Student: The target is a copper(I)-binding protein from Actinomycetes, possibly just one domain: MASPVEAQLILCDAAQAESGKVHMLGAGWSFTTSPTAPHAVAVLMKVPWDRANQPLPLKLQLLDSDGKPVSISAPDGQAATIATEAQIEVGRPPGLAHGSMLDASFALNIPPLPLQPGRYEWRLSFAEQEYTAPFTVMPTGGRPAF

The starting design is this minibinder: MSKKFKKQVLDNVSDDEFSGYEATLEKESDTTLVATYKNDYIKIRQIIEEPYITDDGEVFFPLLSI

Structure prediction before any mutation:
Amino acid sequence: MASPVEAQLILCDAAQAESGKVHMLGAGWSFTTSPTAPHAVAVLMKVPWDRANQPLPLKLQLLDSDGKPVSISAPDGQAATIATEAQIEVGRPPGLAHGSMLDASFALNIPPLPLQPGRYEWRLSFAEQEYTAPFTVMPTGGRPAF
Amino acid sequence: MSKKFKKQVLDNVSDDEFSGYEATLEKESDTTLVATYKNDYIKIRQIIEEPYITDDGEVFFPLLSI
């Protein structure tokens, strides 16, 4: 039985991966305004040693409150979902002990989205696991709590 | 696939010189590009389909940072 992958999603105002790490600005929010500002999904991921040097599938997608893919309309009238598919392959750094978990962190930067107010989630499917980062888009003119 | 879409993807995939990664872009079909990113730790192969272009002309797909 293959060892499981591990991941965690963090919503950020911005994120930049560098040297195997992710720099995060404005991390940790779960509500925003409409239309959404640009934002980022930081993915802090660990891959087990025995799954190194092989492609592992991943998919990031934006879902609405019903768990359905969010669809946006283009100026030409076509609809598009907000998703990306990829494969990730993780190497084994020289000198690292056999059986170590391998770092595979990265970020996905999201352009502004014309979302209606409501509840949403970014969902990452990675190998056999699923991870989510839920958020709420507030109506225009939202009031402060205090 | 439009020439504007290809150029915008290329510009976004071709990161700045201090990032420390390599990136290549290949056409897979009339509607699909494949971007491959590689650094000392990971290699990611991202499938990019021709998506919605916003009114201000920005290409609409998640931008990868590794």

Where does it sit?

Tutor: Mainly along two target strands, around T84 to V90 and F106 to I110, pairing backbones with both. Every structure and outcome here is a model's prediction, not a measurement. Each mutant is compared with the reference, the best design so far.

Student: With F18K and Q46H, does the binder hold on differently?

Tutor: Yes, it is predicted to hold better, and becomes the reference. H46, in the binder's third strand, keeps glutamine's hydrogen bond to target T84. Helix position 18 loses a marginal contact with target E18. These contacts don't explain the gain.

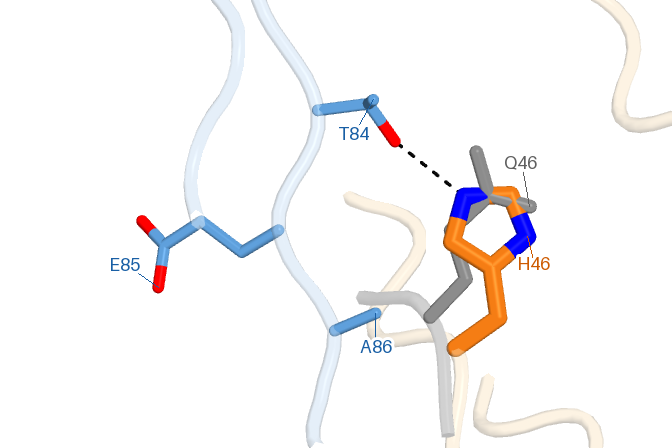
Q46H beside target T84, E85 and A86, with the old side chain gray, the new orange and the target blue. Only one of the repeated predictions is pictured each time, with dashes for its possible hydrogen bonds; some don't hold up in repeat predictions, and the text doesn't count them.

Student: Do H46S and I66V make a stronger partner?

Tutor: No, a weaker one in the prediction. Serine loses the hydrogen bond to target T84, perhaps being too short. The terminal residue only brushes the target either way.

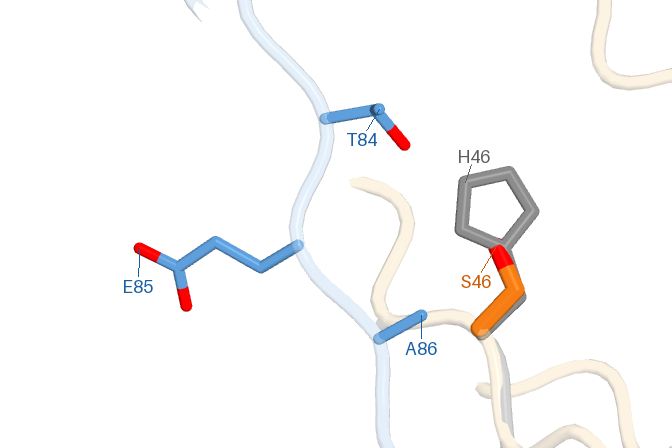
H46S near target T84, E85 and A86.

Student: Which binds more strongly, the reference or E17D, Y41K and L63Q?

Tutor: The reference, as modelled. Loop residue K41 gains a hydrogen bond to target S19's backbone but gives up tyrosine's packing on target P93, possibly a poor trade. D17 loses faint contacts, while Q63 keeps the backbone bond to target N109.

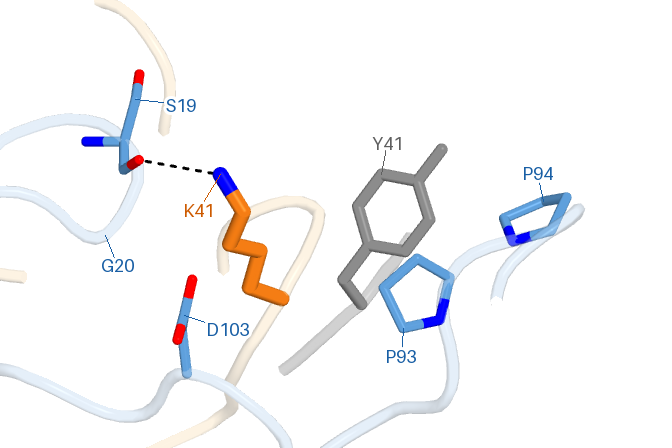
Y41K among target S19, G20, P93 and P94.

Student: Do E17S and Y52K change the hold?

Tutor: Not really; the predicted hold is similar, so the reference stays. Binder Y52 rests on target A74, whereas lysine merely skims target Q78 to A80, suggesting this loop contact is dispensable. Position 17 remains peripheral.

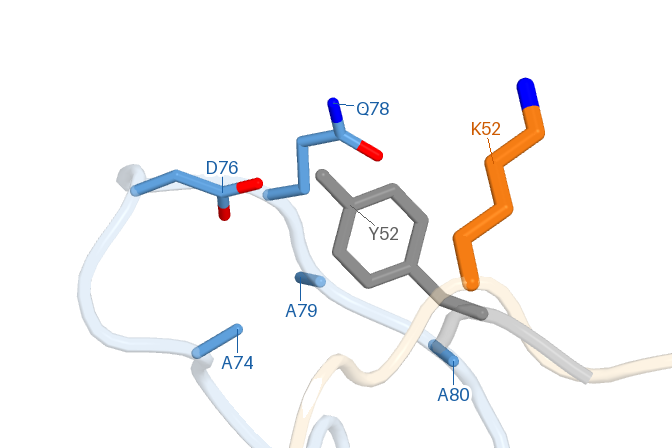
Y52K near target A74 and Q78 to A80.

Student: Is the partner stronger with I42Y and K43V?

Tutor: No, it is computed to be equivalent, and neither edit is kept. Y42 retains isoleucine's packing on target I88, V90 and A104 and adds a hydrogen bond to target S105's backbone. V43 still pairs with target E89, through backbone atoms that both residues share.

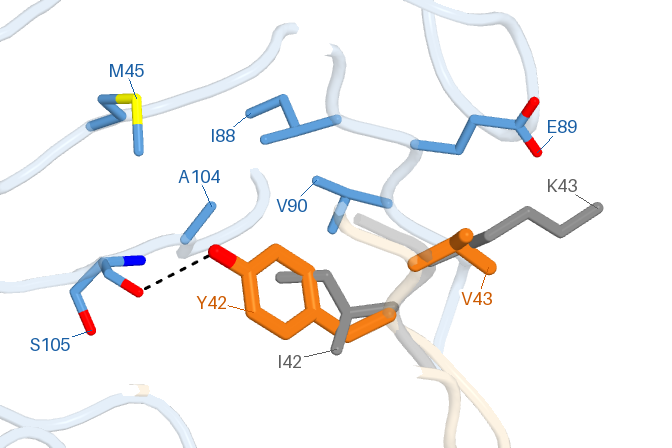
I42Y and K43V beside target I88, E89, V90 and S105.

Student: How do R45P and S65L rank?

Tutor: The reference is predicted to bind far more strongly, and the mutant cannot be placed reliably. Proline lacks the amide hydrogen used in strand pairing, so it probably disrupts binder R45's link to target Q87. Leucine also removes the hydroxyl with which binder S65 bonds to target A17's backbone. Either could matter.

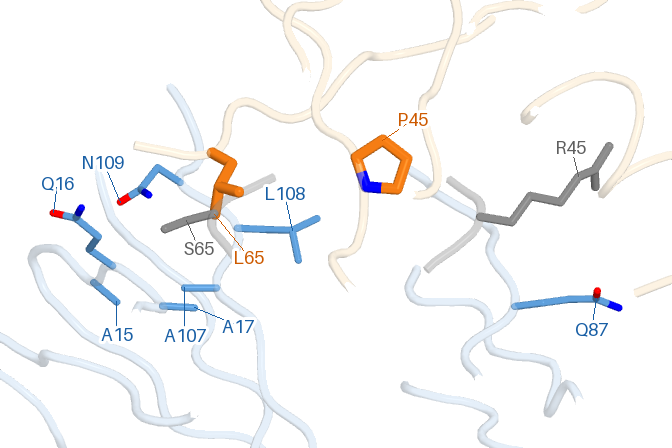
R45P and S65L with target Q87, A17 and A107.

Student: What happens to the hold with Y21W, I42L and H46E?

Tutor: It loosens in the model. E46 loses the hydrogen bond to target T84, and its charge may sit badly near target E85. L42 only grazes the patch isoleucine covers, and binder L63's backbone bond to target N109 goes. Position 21 stays off the interface.

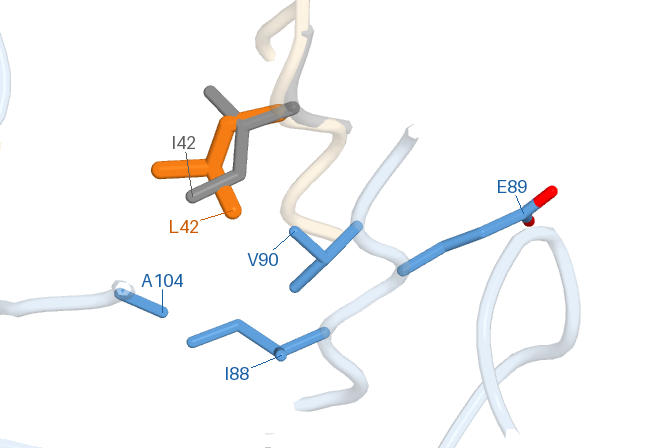
I42L beside target I88, V90 and A104.

Student: Would H46D, P62H and I66F give a stronger partner?

Tutor: No, a much weaker one is expected, with no dependable pose. Binder P62 lies against target L108 and I110, a greasy surface that may not suit polar histidine. The edits also replace the histidine bonded to target T84 and enlarge the terminal residue, so the cause is uncertain.

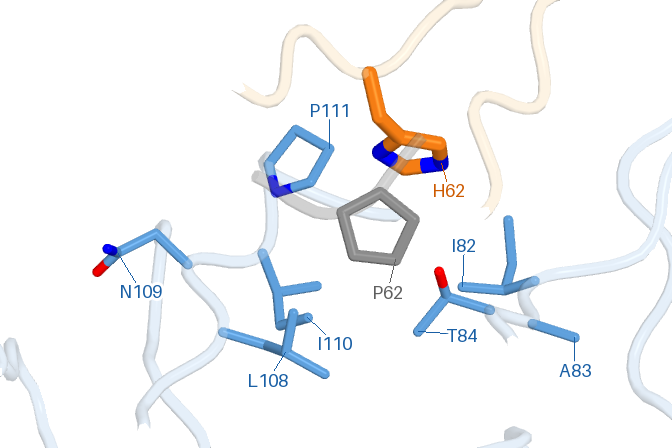
P62H, laid onto the earlier design's pose, near target L108 and I110.

Student: Which is stronger, the reference or L63Y with L64G?

Tutor: The prediction favors the reference. In the binder's fourth strand, Y63 keeps the backbone bond to target N109, but G64 loses leucine's packing on target F106 and L108. Glycine probably leaves that nonpolar patch uncovered and loosens the strand.

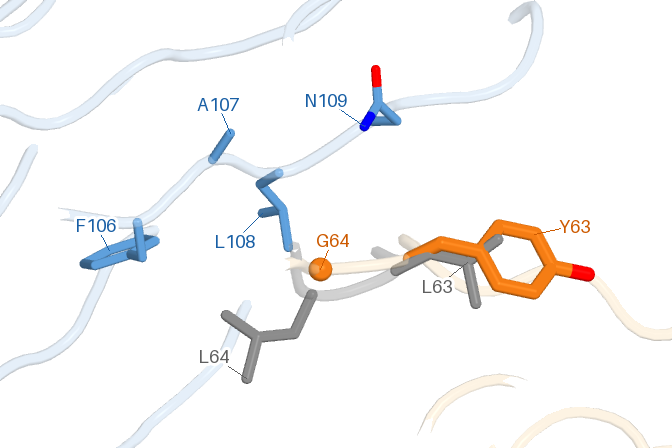
L63Y and L64G along target F106 to N109.

Student: Does the hold change with I44V, F61P and P62I?

Tutor: Yes, it is predicted to improve, making this the reference. Proline at loop position 62 contacts target L108 and I110; isoleucine also reaches target I82, A83, T84 and W122. Filling that largely hydrophobic pocket plausibly helps, though no edit is tested alone. V44 still meets target I88, and position 61 stays marginal. Binder I42 loses its packing despite the overall gain.

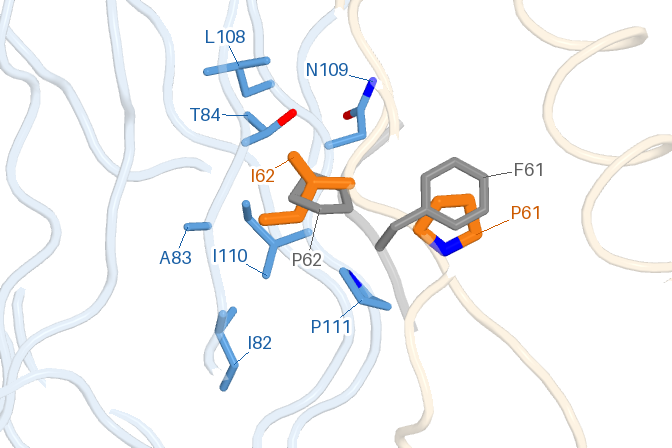
P62I and F61P near target I82, T84, L108, I110 and P111.

Student: Do I42R, P61F and I62N strengthen the partnership?

Tutor: No, the modelled partner is weaker. N62 hydrogen-bonds to target T84 and A83's backbone but no longer packs against target I82 or W122, and binder H46 loses its T84 bond. F61 gains packing on target I82 and P111, and R42 bonds to target S105's backbone. New polar bonds apparently don't replace hydrophobic filling.

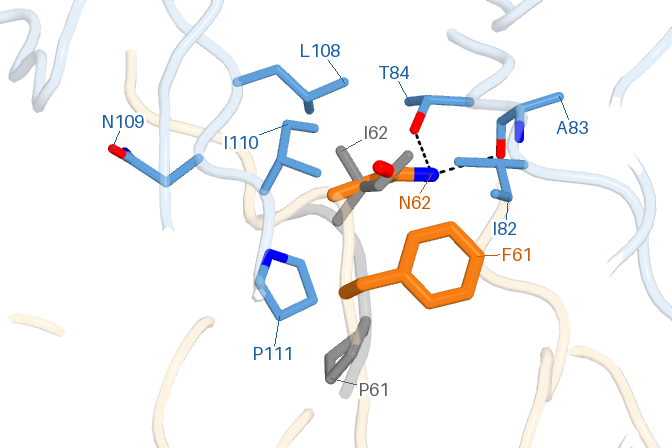
I62N and P61F near target I82, A83, T84 and P111.

Student: Where do I62A and L63I rank?

Tutor: Far below the reference in predicted binding. Alanine keeps only target L108 from isoleucine's pocket, while I63 preserves the backbone bond to target N109. The emptied pocket is the likelier cause.

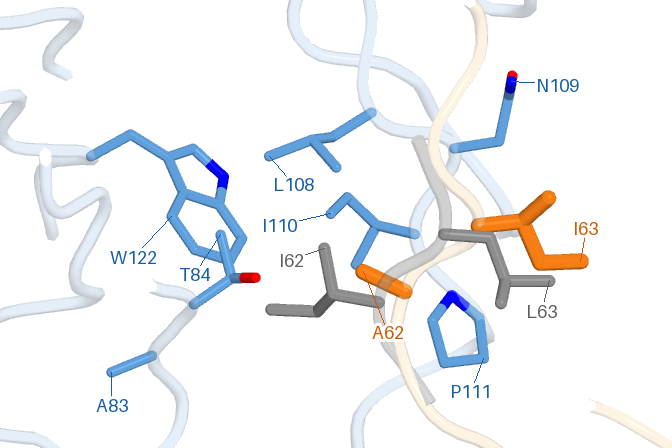
I62A and L63I near target L108, N109, I110 and W122.

Student: Do I53V, D55E and G57D alter the hold?

Tutor: It is computed to be about the same, so the reference stands. In this binder loop, E55 lies against target P75 as aspartate does, V53 comes just within reach of it, and position 57 makes no lasting contact.

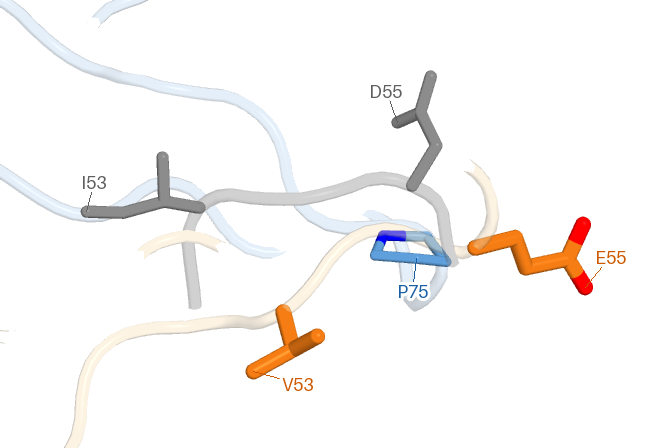
I53V and D55E near target P75, with the old binder laid onto the new pose.

Student: Is the partner stronger with I42F, K43I and V44Q?

Tutor: No, it is predicted to be far weaker, without a trustworthy pose. In the reference, binder V44 rests on target I88, K43 lies along target E89, and I42 makes little contact. The related Y42 and V43 are tolerated together, so polar glutamine against I88 is the main suspect.

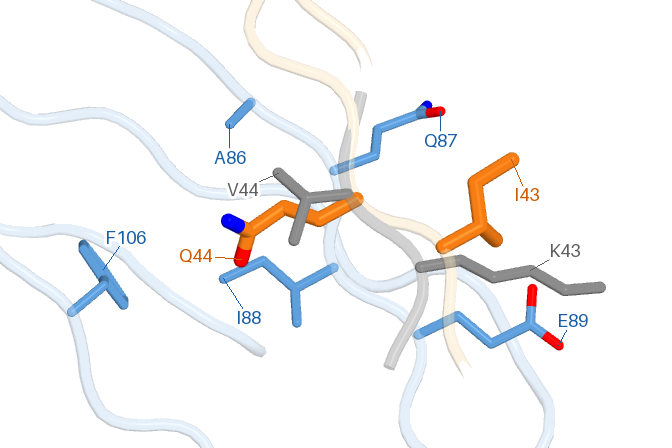
V44Q and K43I, laid onto the earlier design's pose, near target I88 and E89.

Student: How do I53V and G57D alone rank?

Tutor: Level with the reference in the model, so they aren't kept. Again V53 grazes target P75 and D57 stays clear, suggesting that D55E makes little difference too.

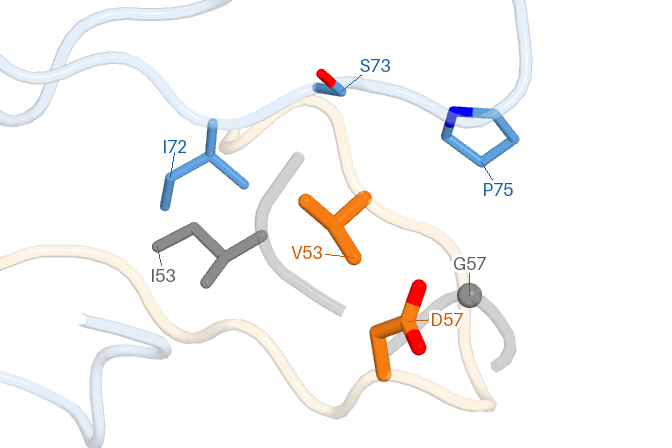
I53V and G57D with target I72, S73 and P75, the old binder laid onto the new pose.

Student: Does the binder hold differently with H46Q, L64W and I66Y?

Tutor: Yes, its predicted hold drops sharply. W64 keeps leucine's contacts, adds target L58 and A86, and hydrogen-bonds to target T84. Y66 now packs on target F106. But Q46 meets target A86 instead of bonding to T84, and binder I62 loses target I110. Tryptophan may crowd its neighbors, despite touching more.

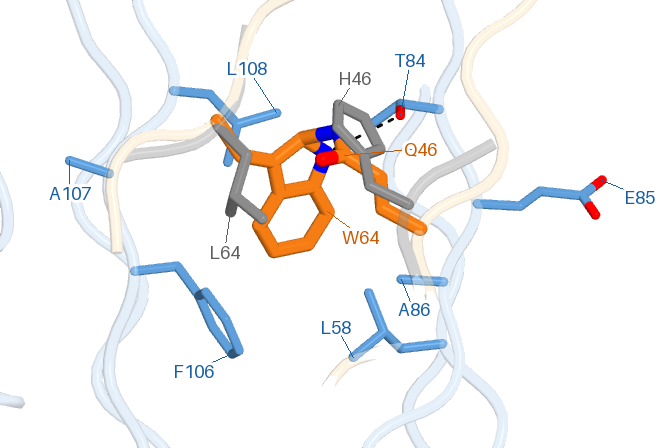
L64W and H46Q among target L58, T84, A86, F106 and L108.

Student: Which design is best overall?

Tutor: The one carrying F18K, I44V, Q46H, F61P and P62I, predicted to bind far better than the start, with a confidently modelled interface: MSKKFKKQVLDNVSDDEKSGYEATLEKESDTTLVATYKNDYIKVRHIIEEPYITDDGEVFPILLSI

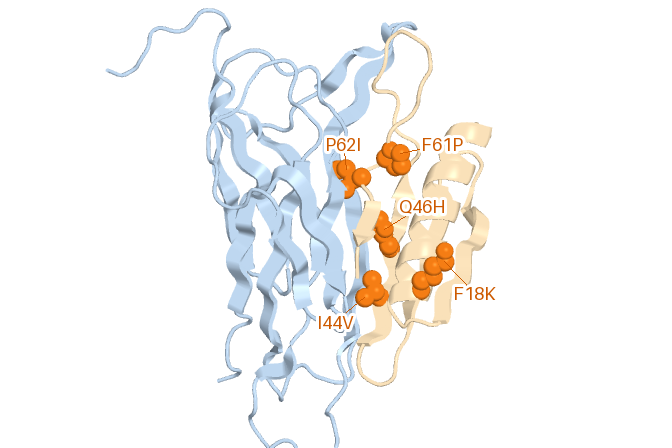
The final complex, target pale blue and binder pale orange, with side chains that differ from the start as orange spheres.

Student: What does this target want from a binder?

Tutor: The predictions favor backbone pairing on both sides: binder 41, 43, 45 and 47 with target G91, E89, Q87 and E85, and binder 63 and 65 with target N109 and A107. Between those strands they favor medium-sized hydrophobic side chains: isoleucine at 62 in the pocket reaching target W122, leucine at 64 on target F106 and L108, and valine or isoleucine at 44 on target I88. They also favor keeping H46 bonded to target T84, S65 to target A17, and Y41 against target P93. The binder loop from 52 to 57 seems tolerant.

Since the edits come in groups, the warnings are inferences: avoid proline in the pairing strands, polar residues at 44 or 62, alanine at 62, glycine or tryptophan at 64, and short or acidic residues at 46.